Client: The target is a cyclophilin TM1367-like domain-containing protein from Chloroflexota: MTTIRIQIDEIEIYGTLDDSDTANAVVSVFPFSSSFNTWGDEIYFPIPIELDITNGQEVVLEGDIAYWPPGNALCIFYGQTPASRDGEIRAASEVSVIGSIQGDIQVLKSVNKRATINIELS

My starting design is a 73-residue minibinder: SEFERAVEELAAGLKATDRRFVLSQAPQYEDENDEAQQEAFVEFVKENRGKKVTLAELMSFFFGAAELAKENQ

Predicted structure:
């Protein structure tokens, strides 16, 4: 398990990543900074790696951190997306869940979309 | 609008899951981005007619426009 620190403006939250090959590849790009977009209650941004995934999933849990191959993107889910139904949280297509946010993820609902997301090992 | 038509044209060439994502993201992009950013997207679609465009290639518009707006503030 790897602990990461995520900062967007004054918001600082922490997450844990598992020891999967996907997680380890993602960790190799940290420290990382990017602009980001939202898609409902999802933050996503491209990362400079290209991975195939196996055994992906579309329905995820609140707080999940995942890799999304179509966009070469890291995703953070903090609520429903435009693909969600019946209280589920659903990615646009299959993602590889590699970790989760620890603590109060609801702060992400008020992020400034013009800000920079910064991620580093903690 | 010209942006909306460009989105529909591009989406028609995408596989189903990518199409659904683009069509659902586009209203947010249109609401959050100015005319110059929207025109850049329209020109990208025009320049890429007849080519396979991946979602990864589209991500540069979703993030490039945001970076340009930030730099011009």
């Amino acid at each position: 398990m790897t602990t990461i620190r995520i900062q967007i403006d004054e918001i600082e939250i922490y997450g844990t990543l598992d020891d999967s090959d996907t997680a380890n590849a993602v960790v190799s790009v940290f420290p990382f900074s990017s602009s980001f977009n939202t898609w409902g209650d999802e933050i996503y941004f491209p990362i400079p790696i290209e991975l195939d995934i196996t055994n992906g999933q579309e329905v995820v849990l609140e707080g999940d951190i995942a890799y999304w191959p179509p966009g070469n993107a890291l995703c953070i889910f903090y609520g429903q997306t435009p693909a969600s139904r019946d209280g589920e949280i659903r990615a646009a297509s299959e993602v590889s869940v590699i970790g989760s946010i620890q603590g109060d993820i609801q702060v992400l609902k008020s992020v400034n979309k013009r800000a920079t997301i910064n991620i580093e090992l903690s | 609008s010209e942006f909306e038509r460009a989105v529909e044209e591009l989406a028609a060439g995408l596989k189903a899951t990518d199409r659904r994502f683009v069509l659902s993201q586009a209203p947010q992009y249109e609401d959050e981005n100015d005319e110059a950013q929207q025109e850049a997207f329209v020109e990208f679609v025009k320049e890429n007619r007849g080519k396979k465009v991946t979602l990864a290639e589209l991500m540069s518009f979703f993030f490039g426009a945001a970076e340009l707006a930030k730099e011009n503030q």

How does it sit?

Consultant: The structures and binding effects here are all computed, not measured, and may be mistaken. From the binder's second helix, Phe21 nestles among the target's Trp39, Tyr44, Trp68 and Ala92, while Ser24, Gln25 and Gln28 supply hydrogen bonds. From its fourth helix, Leu55, Met59 and Phe63 cover a largely hydrophobic surface around the target's Pro46 and Pro70. This design is our first template, the running best against which each trial is judged.

Client: Is tyrosine in place of the binder's Phe21 a gain, a loss or neutral for binding?

Consultant: A predicted loss. The variant cannot be placed reliably on the target. Tyrosine adds only a hydroxyl, which may find neither room nor a partner among the target's aromatic rings.

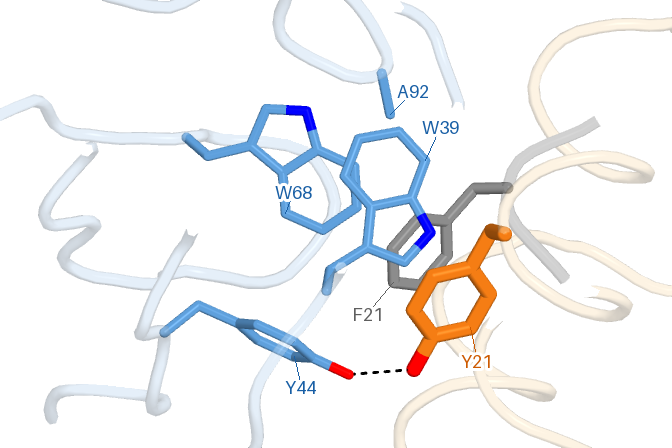
Tyrosine in place of Phe21 beside the target's Trp39, Tyr44, Trp68 and Ala92, with the old side chain gray, the new one orange and target residues blue. Dashes in these pictures mark polar contacts in a single prediction; the text counts only contacts that most of the models share.

Client: Does methionine in place of both Gln25 and Leu55 make a better binder?

Consultant: No, a worse one is predicted, with an uncertain position. Methionine cannot reproduce Gln25's hydrogen bonds to the target's Thr38 backbone and Tyr44, and may fit the target's Trp68 and Pro70 less neatly than Leu55. Either substitution could be responsible.

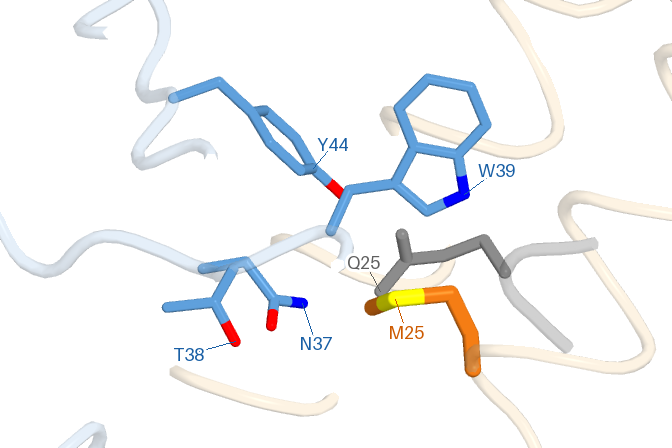
Methionine in place of Gln25, with the target's Asn37, Thr38, Trp39 and Tyr44.

Client: With aspartate in place of Met59, how well does it bind?

Consultant: Probably less well, and no dependable binding arrangement emerges. Met59 lies against the target's Tyr44, Pro46 and Gly71, where burying a charge is likely to be costly.

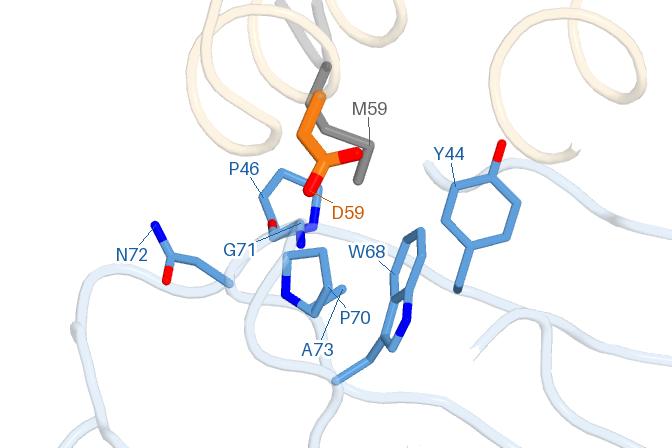
Aspartate in place of Met59, overlaid on the template's pose near the target's Tyr44, Pro46 and Gly71.

Client: What does alanine in place of Leu55 do to affinity?

Consultant: It is predicted to reduce it, leaving the placement in doubt. A lone methyl presumably cannot cover the target's Trp68 and Pro70 as leucine does.

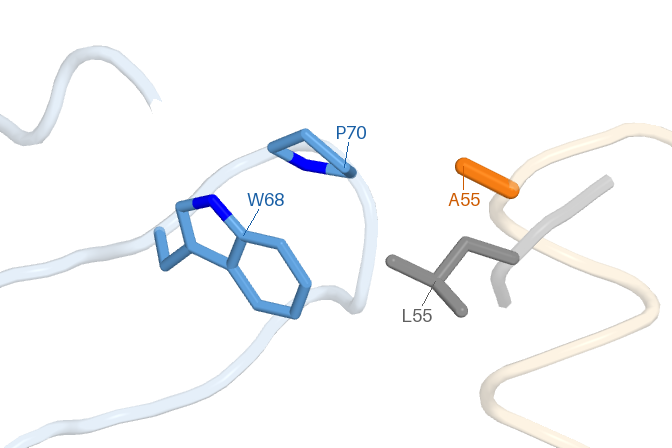
Alanine in place of Leu55, with the target's Trp68 and Pro70.

Client: Is binding worse or better with asparagine in place of Lys70?

Consultant: Worse, by prediction, and the variant has no clear seat. Lys70 only grazes the target's Arg114 in this template, so the contacts offer little explanation.

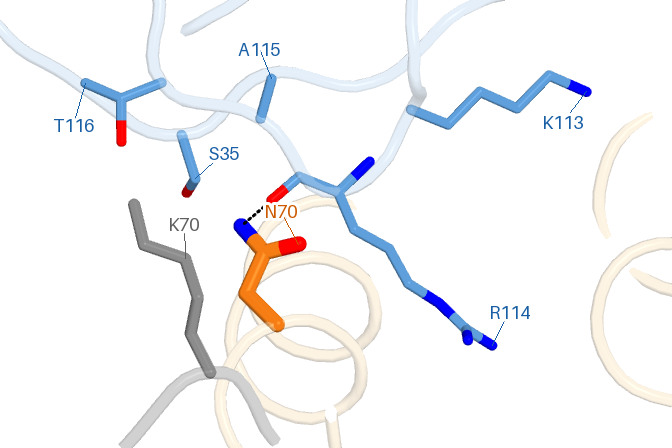
Asparagine in place of Lys70, near the target's Ser35, Arg114 and Ala115.

Client: How would you label methionine in place of Phe21?

Consultant: A predicted loss, without a trustworthy pose. Methionine is hydrophobic but flexible. Taken with tyrosine, this suggests that the target's aromatic pocket prefers a flat, wholly nonpolar ring.

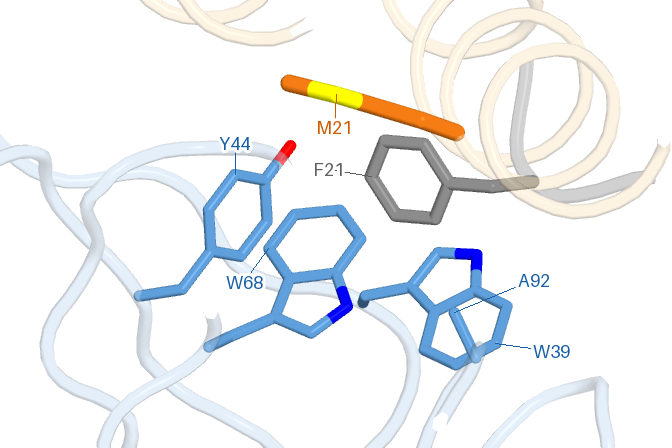
Methionine in place of Phe21, overlaid on the template's pose among the target's Trp39, Tyr44, Trp68 and Ala92.

Client: Does asparagine in place of Glu67 improve the binder?

Consultant: No, it is predicted to bind worse, and where it sits is unclear. Glu67 merely brushes the target's Ser34 and Ser35. Asparagine is less comfortable in helices, which might matter, but the contacts don't settle it.

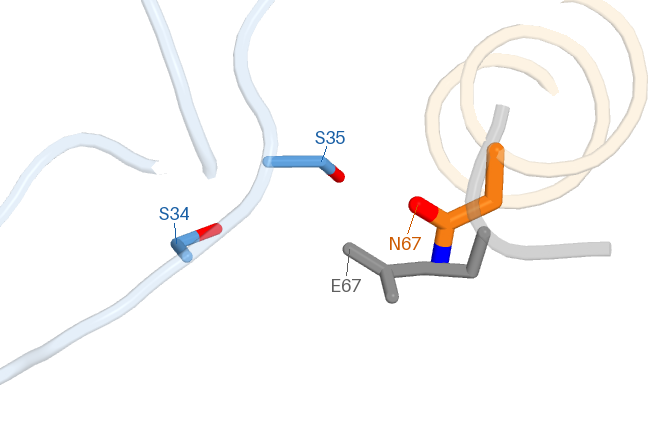
Asparagine in place of Glu67, overlaid on the template's pose beside the target's Ser34 and Ser35.

Client: How well does it bind with methionine in place of Phe62?

Consultant: Probably better, so this becomes the template. Phe62's backbone hydrogen-bonds to the target's Asn37, whereas Met62 makes no lasting target contact. Direct contacts therefore don't explain the gain; perhaps the slimmer side chain lets the helix settle differently.

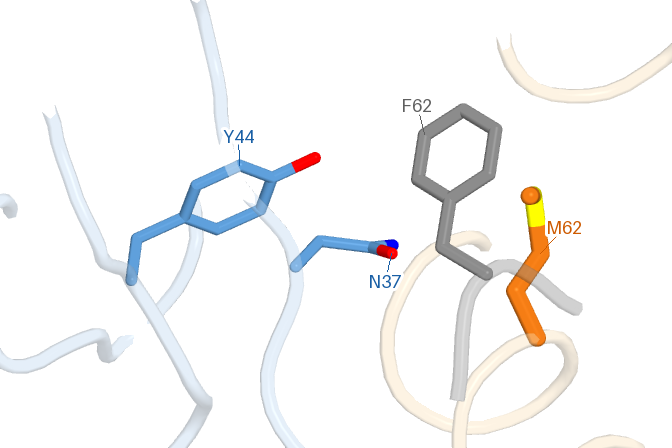
Methionine in place of Phe62, with the target's Asn37 and Tyr44.

Client: What happens to affinity with alanine in place of Leu55, glutamine in place of Glu67 and phenylalanine in place of Lys70?

Consultant: Predicted affinity falls sharply, and no convincing pose remains. In the current template, Glu67 hydrogen-bonds to the target's Ser35, and Lys70 to its Thr116 and the backbone of Arg114 and Ala115. Phenylalanine's ring cannot donate such bonds, but Ala55 already has a loss to its name, so the blame cannot be divided.

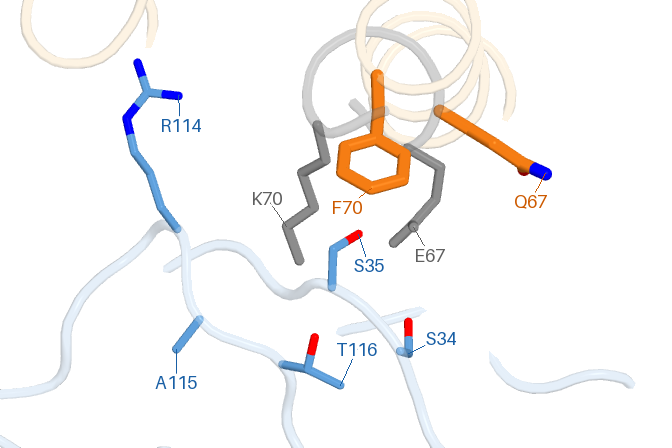
Phenylalanine in place of Lys70 and glutamine in place of Glu67, near the target's Ser34, Ser35, Arg114, Ala115 and Thr116.

Client: Is binding worse or better with lysine in place of Gln25, alanine in place of Leu55 and tyrosine in place of Phe63?

Consultant: Far worse in the prediction, with no reliable placement. Lysine trades Gln25's hydrogen-bonding amide for a charge, and Ala55 again shrinks a hydrophobic contact. Phe63 lies against the target's Ser35 to Asn37 and Tyr44 to Pro46, where an added hydroxyl might be crowded. Any of these could contribute.

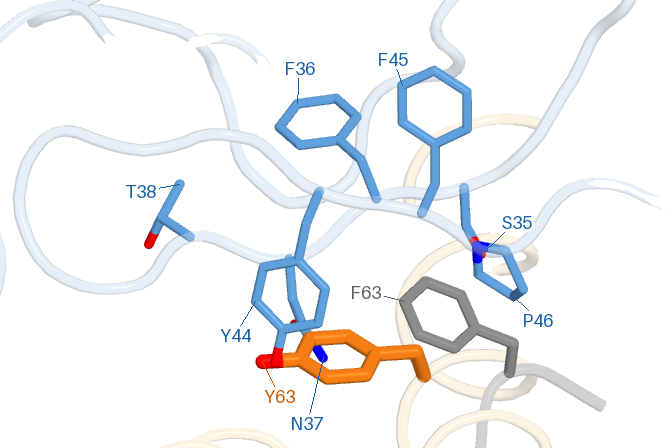
Tyrosine in place of Phe63, overlaid on the template's pose near the target's Phe36, Asn37, Tyr44, Phe45 and Pro46.

Client: Gain, loss or neutral for alanine in place of Met59?

Consultant: A predicted loss. Ala59 touches the target's Trp68 instead of Tyr44, Pro46 and Gly71, suggesting the binder shifts to fill the gap. New contacts appear elsewhere, but the binder's Gln28 loses a hydrogen bond to Thr38, and its Glu32 loses a salt bridge with Lys113.

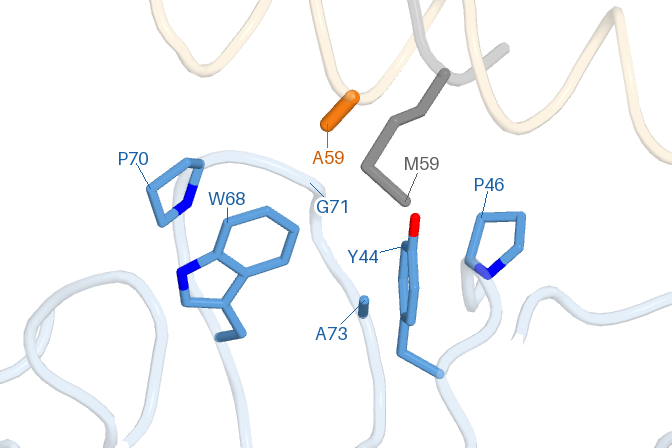
Alanine in place of Met59, with the target's Tyr44, Pro46, Trp68 and Gly71.

Client: Do glutamate in place of Gln37 and lysine in place of Ala66 make a better binder?

Consultant: Yes, according to the prediction, and both enter the template. Ala66 hardly reaches the target's Ser35; Lys66 rests against it and hydrogen-bonds to Asn37 and the backbone of Phe36 and Lys113. A long side chain tipped with an amine suits exposed backbone carbonyls. The binder's position 37 has no steady contact either way, though its contribution cannot be excluded.

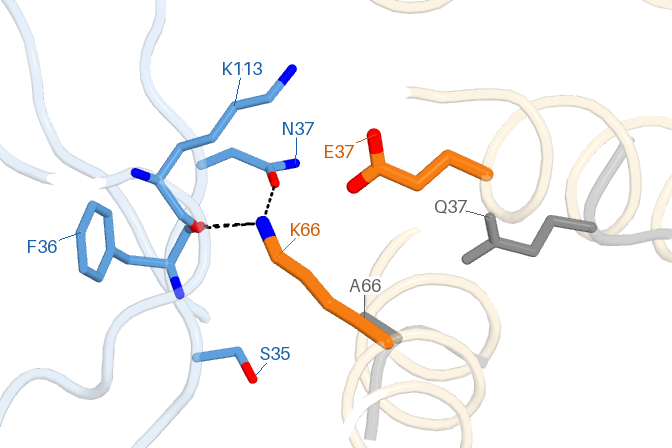
Lysine in place of Ala66 and glutamate in place of Gln37, with the target's Ser35, Phe36, Asn37 and Lys113.

Client: On this template, how well does it bind with alanine in place of Met59?

Consultant: Probably much less well. Ala59 again swaps methionine's contacts for the target's Trp68. The backbone hydrogen bond between the binder's Ala56 and the target's Pro70 also goes, consistent with a displaced helix.

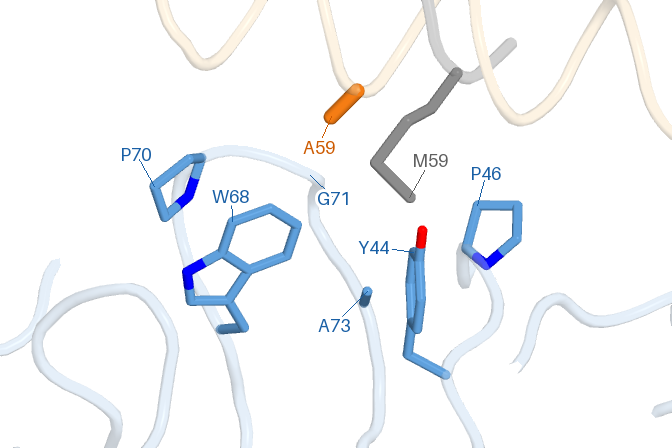
Alanine in place of Met59, near the target's Tyr44, Pro46, Trp68 and Pro70.

Client: What do leucine in place of Phe63 and arginine in place of Lys70 do to affinity?

Consultant: They greatly reduce predicted affinity. Of the ring's broad footprint on the target, Leu63 keeps only Pro46. Arg70 retains the hydrogen bonds to the target's Arg114 and Ala115 backbone, but drops those to Ser35 and Thr116.

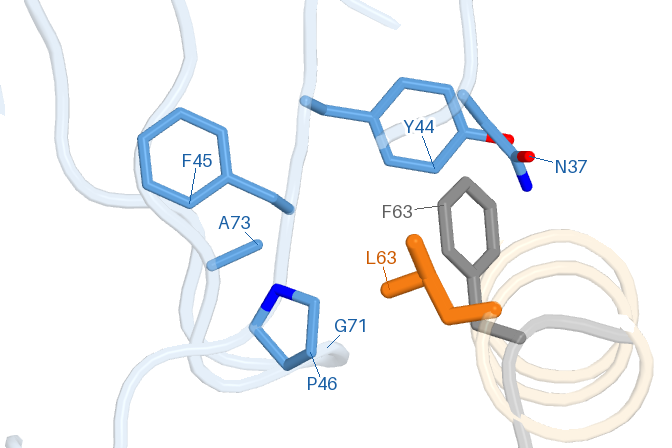
Leucine in place of Phe63, with the template overlaid on the new pose near the target's Tyr44, Phe45 and Pro46.

Client: Is binding worse or better with just leucine in place of Phe63?

Consultant: Far worse, as predicted here, so a large loss doesn't require the arginine. Leu63 again touches only the target's Pro46, and the binder's Lys66, Glu67 and Lys70 each lose a contact. The smaller side chain seems to unsettle this end of the helix.

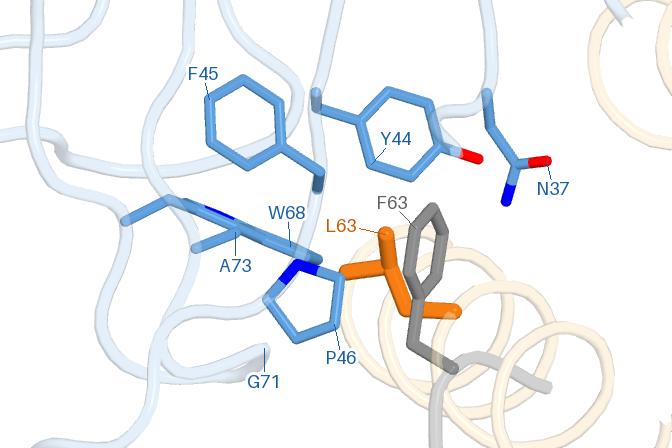
Leucine in place of Phe63, with the template overlaid on the new pose beside the target's Asn37, Tyr44 and Pro46.

Client: How would you label glutamate in place of Thr17, alanine in place of Met59 and leucine in place of Phe63 together?

Consultant: A predicted gain, and all three join the template. Leu63 now reaches the target's Ser35, Phe36 and Asn37 as well as Pro46. Ala59 touches Pro46, and its backbone hydrogen-bonds to Asn37. Shrinking both neighbors, a helical turn apart, may let the helix sit closer, whereas shrinking just one leaves a gap. Thr17 only skims the target's Ser93, and Glu17 approaches the like charge of Glu58. That looks unhelpful, but no trial isolates its effect.

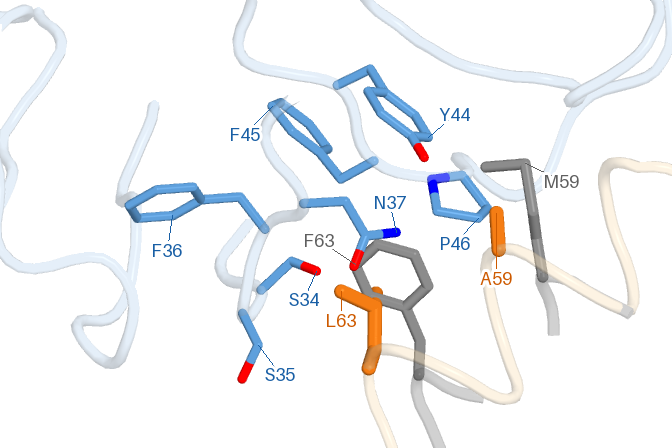
Leucine in place of Phe63 and alanine in place of Met59, with the target's Ser35, Phe36, Asn37 and Pro46.

Client: Does histidine in place of Asp18 make a better binder?

Consultant: Yes, it is predicted to, and it is kept. Asp18 has no stable target contact, while His18 leans on the target's Pro70. A ring against proline plausibly extends the hydrophobic patch that the binder's Leu55 covers.

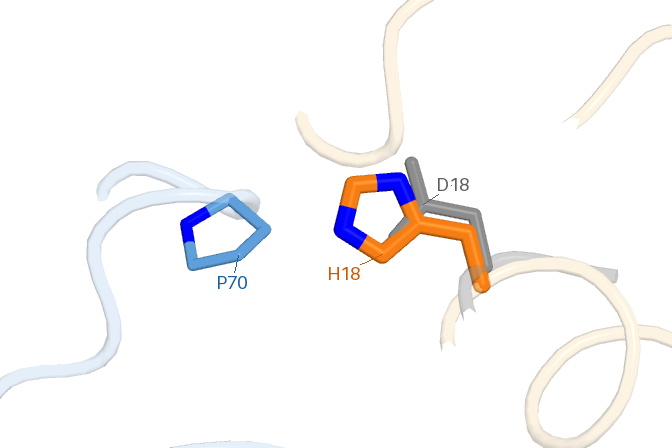
Histidine in place of Asp18, with the target's Pro70.

Client: Which design is best overall?

Consultant: That one, with a confidently modelled interface and far better predicted binding than the start. It carries Glu17, His18, Glu37, Ala59, Met62, Leu63 and Lys66: SEFERAVEELAAGLKAEHRRFVLSQAPQYEDENDEAEQEAFVEFVKENRGKKVTLAELASFMLGAKELAKENQ

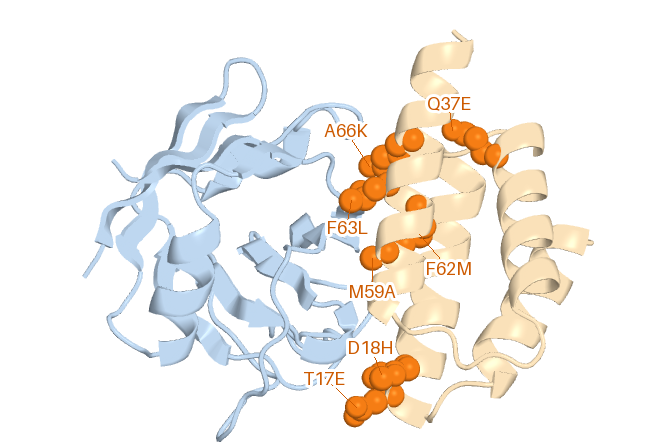
The final complex, with the target pale blue, the binder pale orange and side chains that differ from the start as orange spheres.

Client: So what does this target want from a binder?

Consultant: The predictions favor Phe21 in the target's aromatic pocket, Leu55 on its Trp68 and Pro70, and His18 beside that proline. The binder's positions 59 and 63 seem to need matched nonpolar side chains: methionine with phenylalanine, or alanine with leucine, the latter pair tried only alongside Glu17. Methionine is preferred to phenylalanine at 62.

Around that core, the best design uses Gln25 and Gln28 to hydrogen-bond to the target's Thr38, Glu67 to reach Ser35, and Lys66 and Lys70 to reach the target's backbone. Its Glu32 and Glu37 form salt bridges with the target's Lys113 and Arg114, respectively.

The predictions argue against tyrosine or methionine at 21, alanine at 55, aspartate at 59, asparagine at 67 or 70, and shrinking either 59 or 63 alone.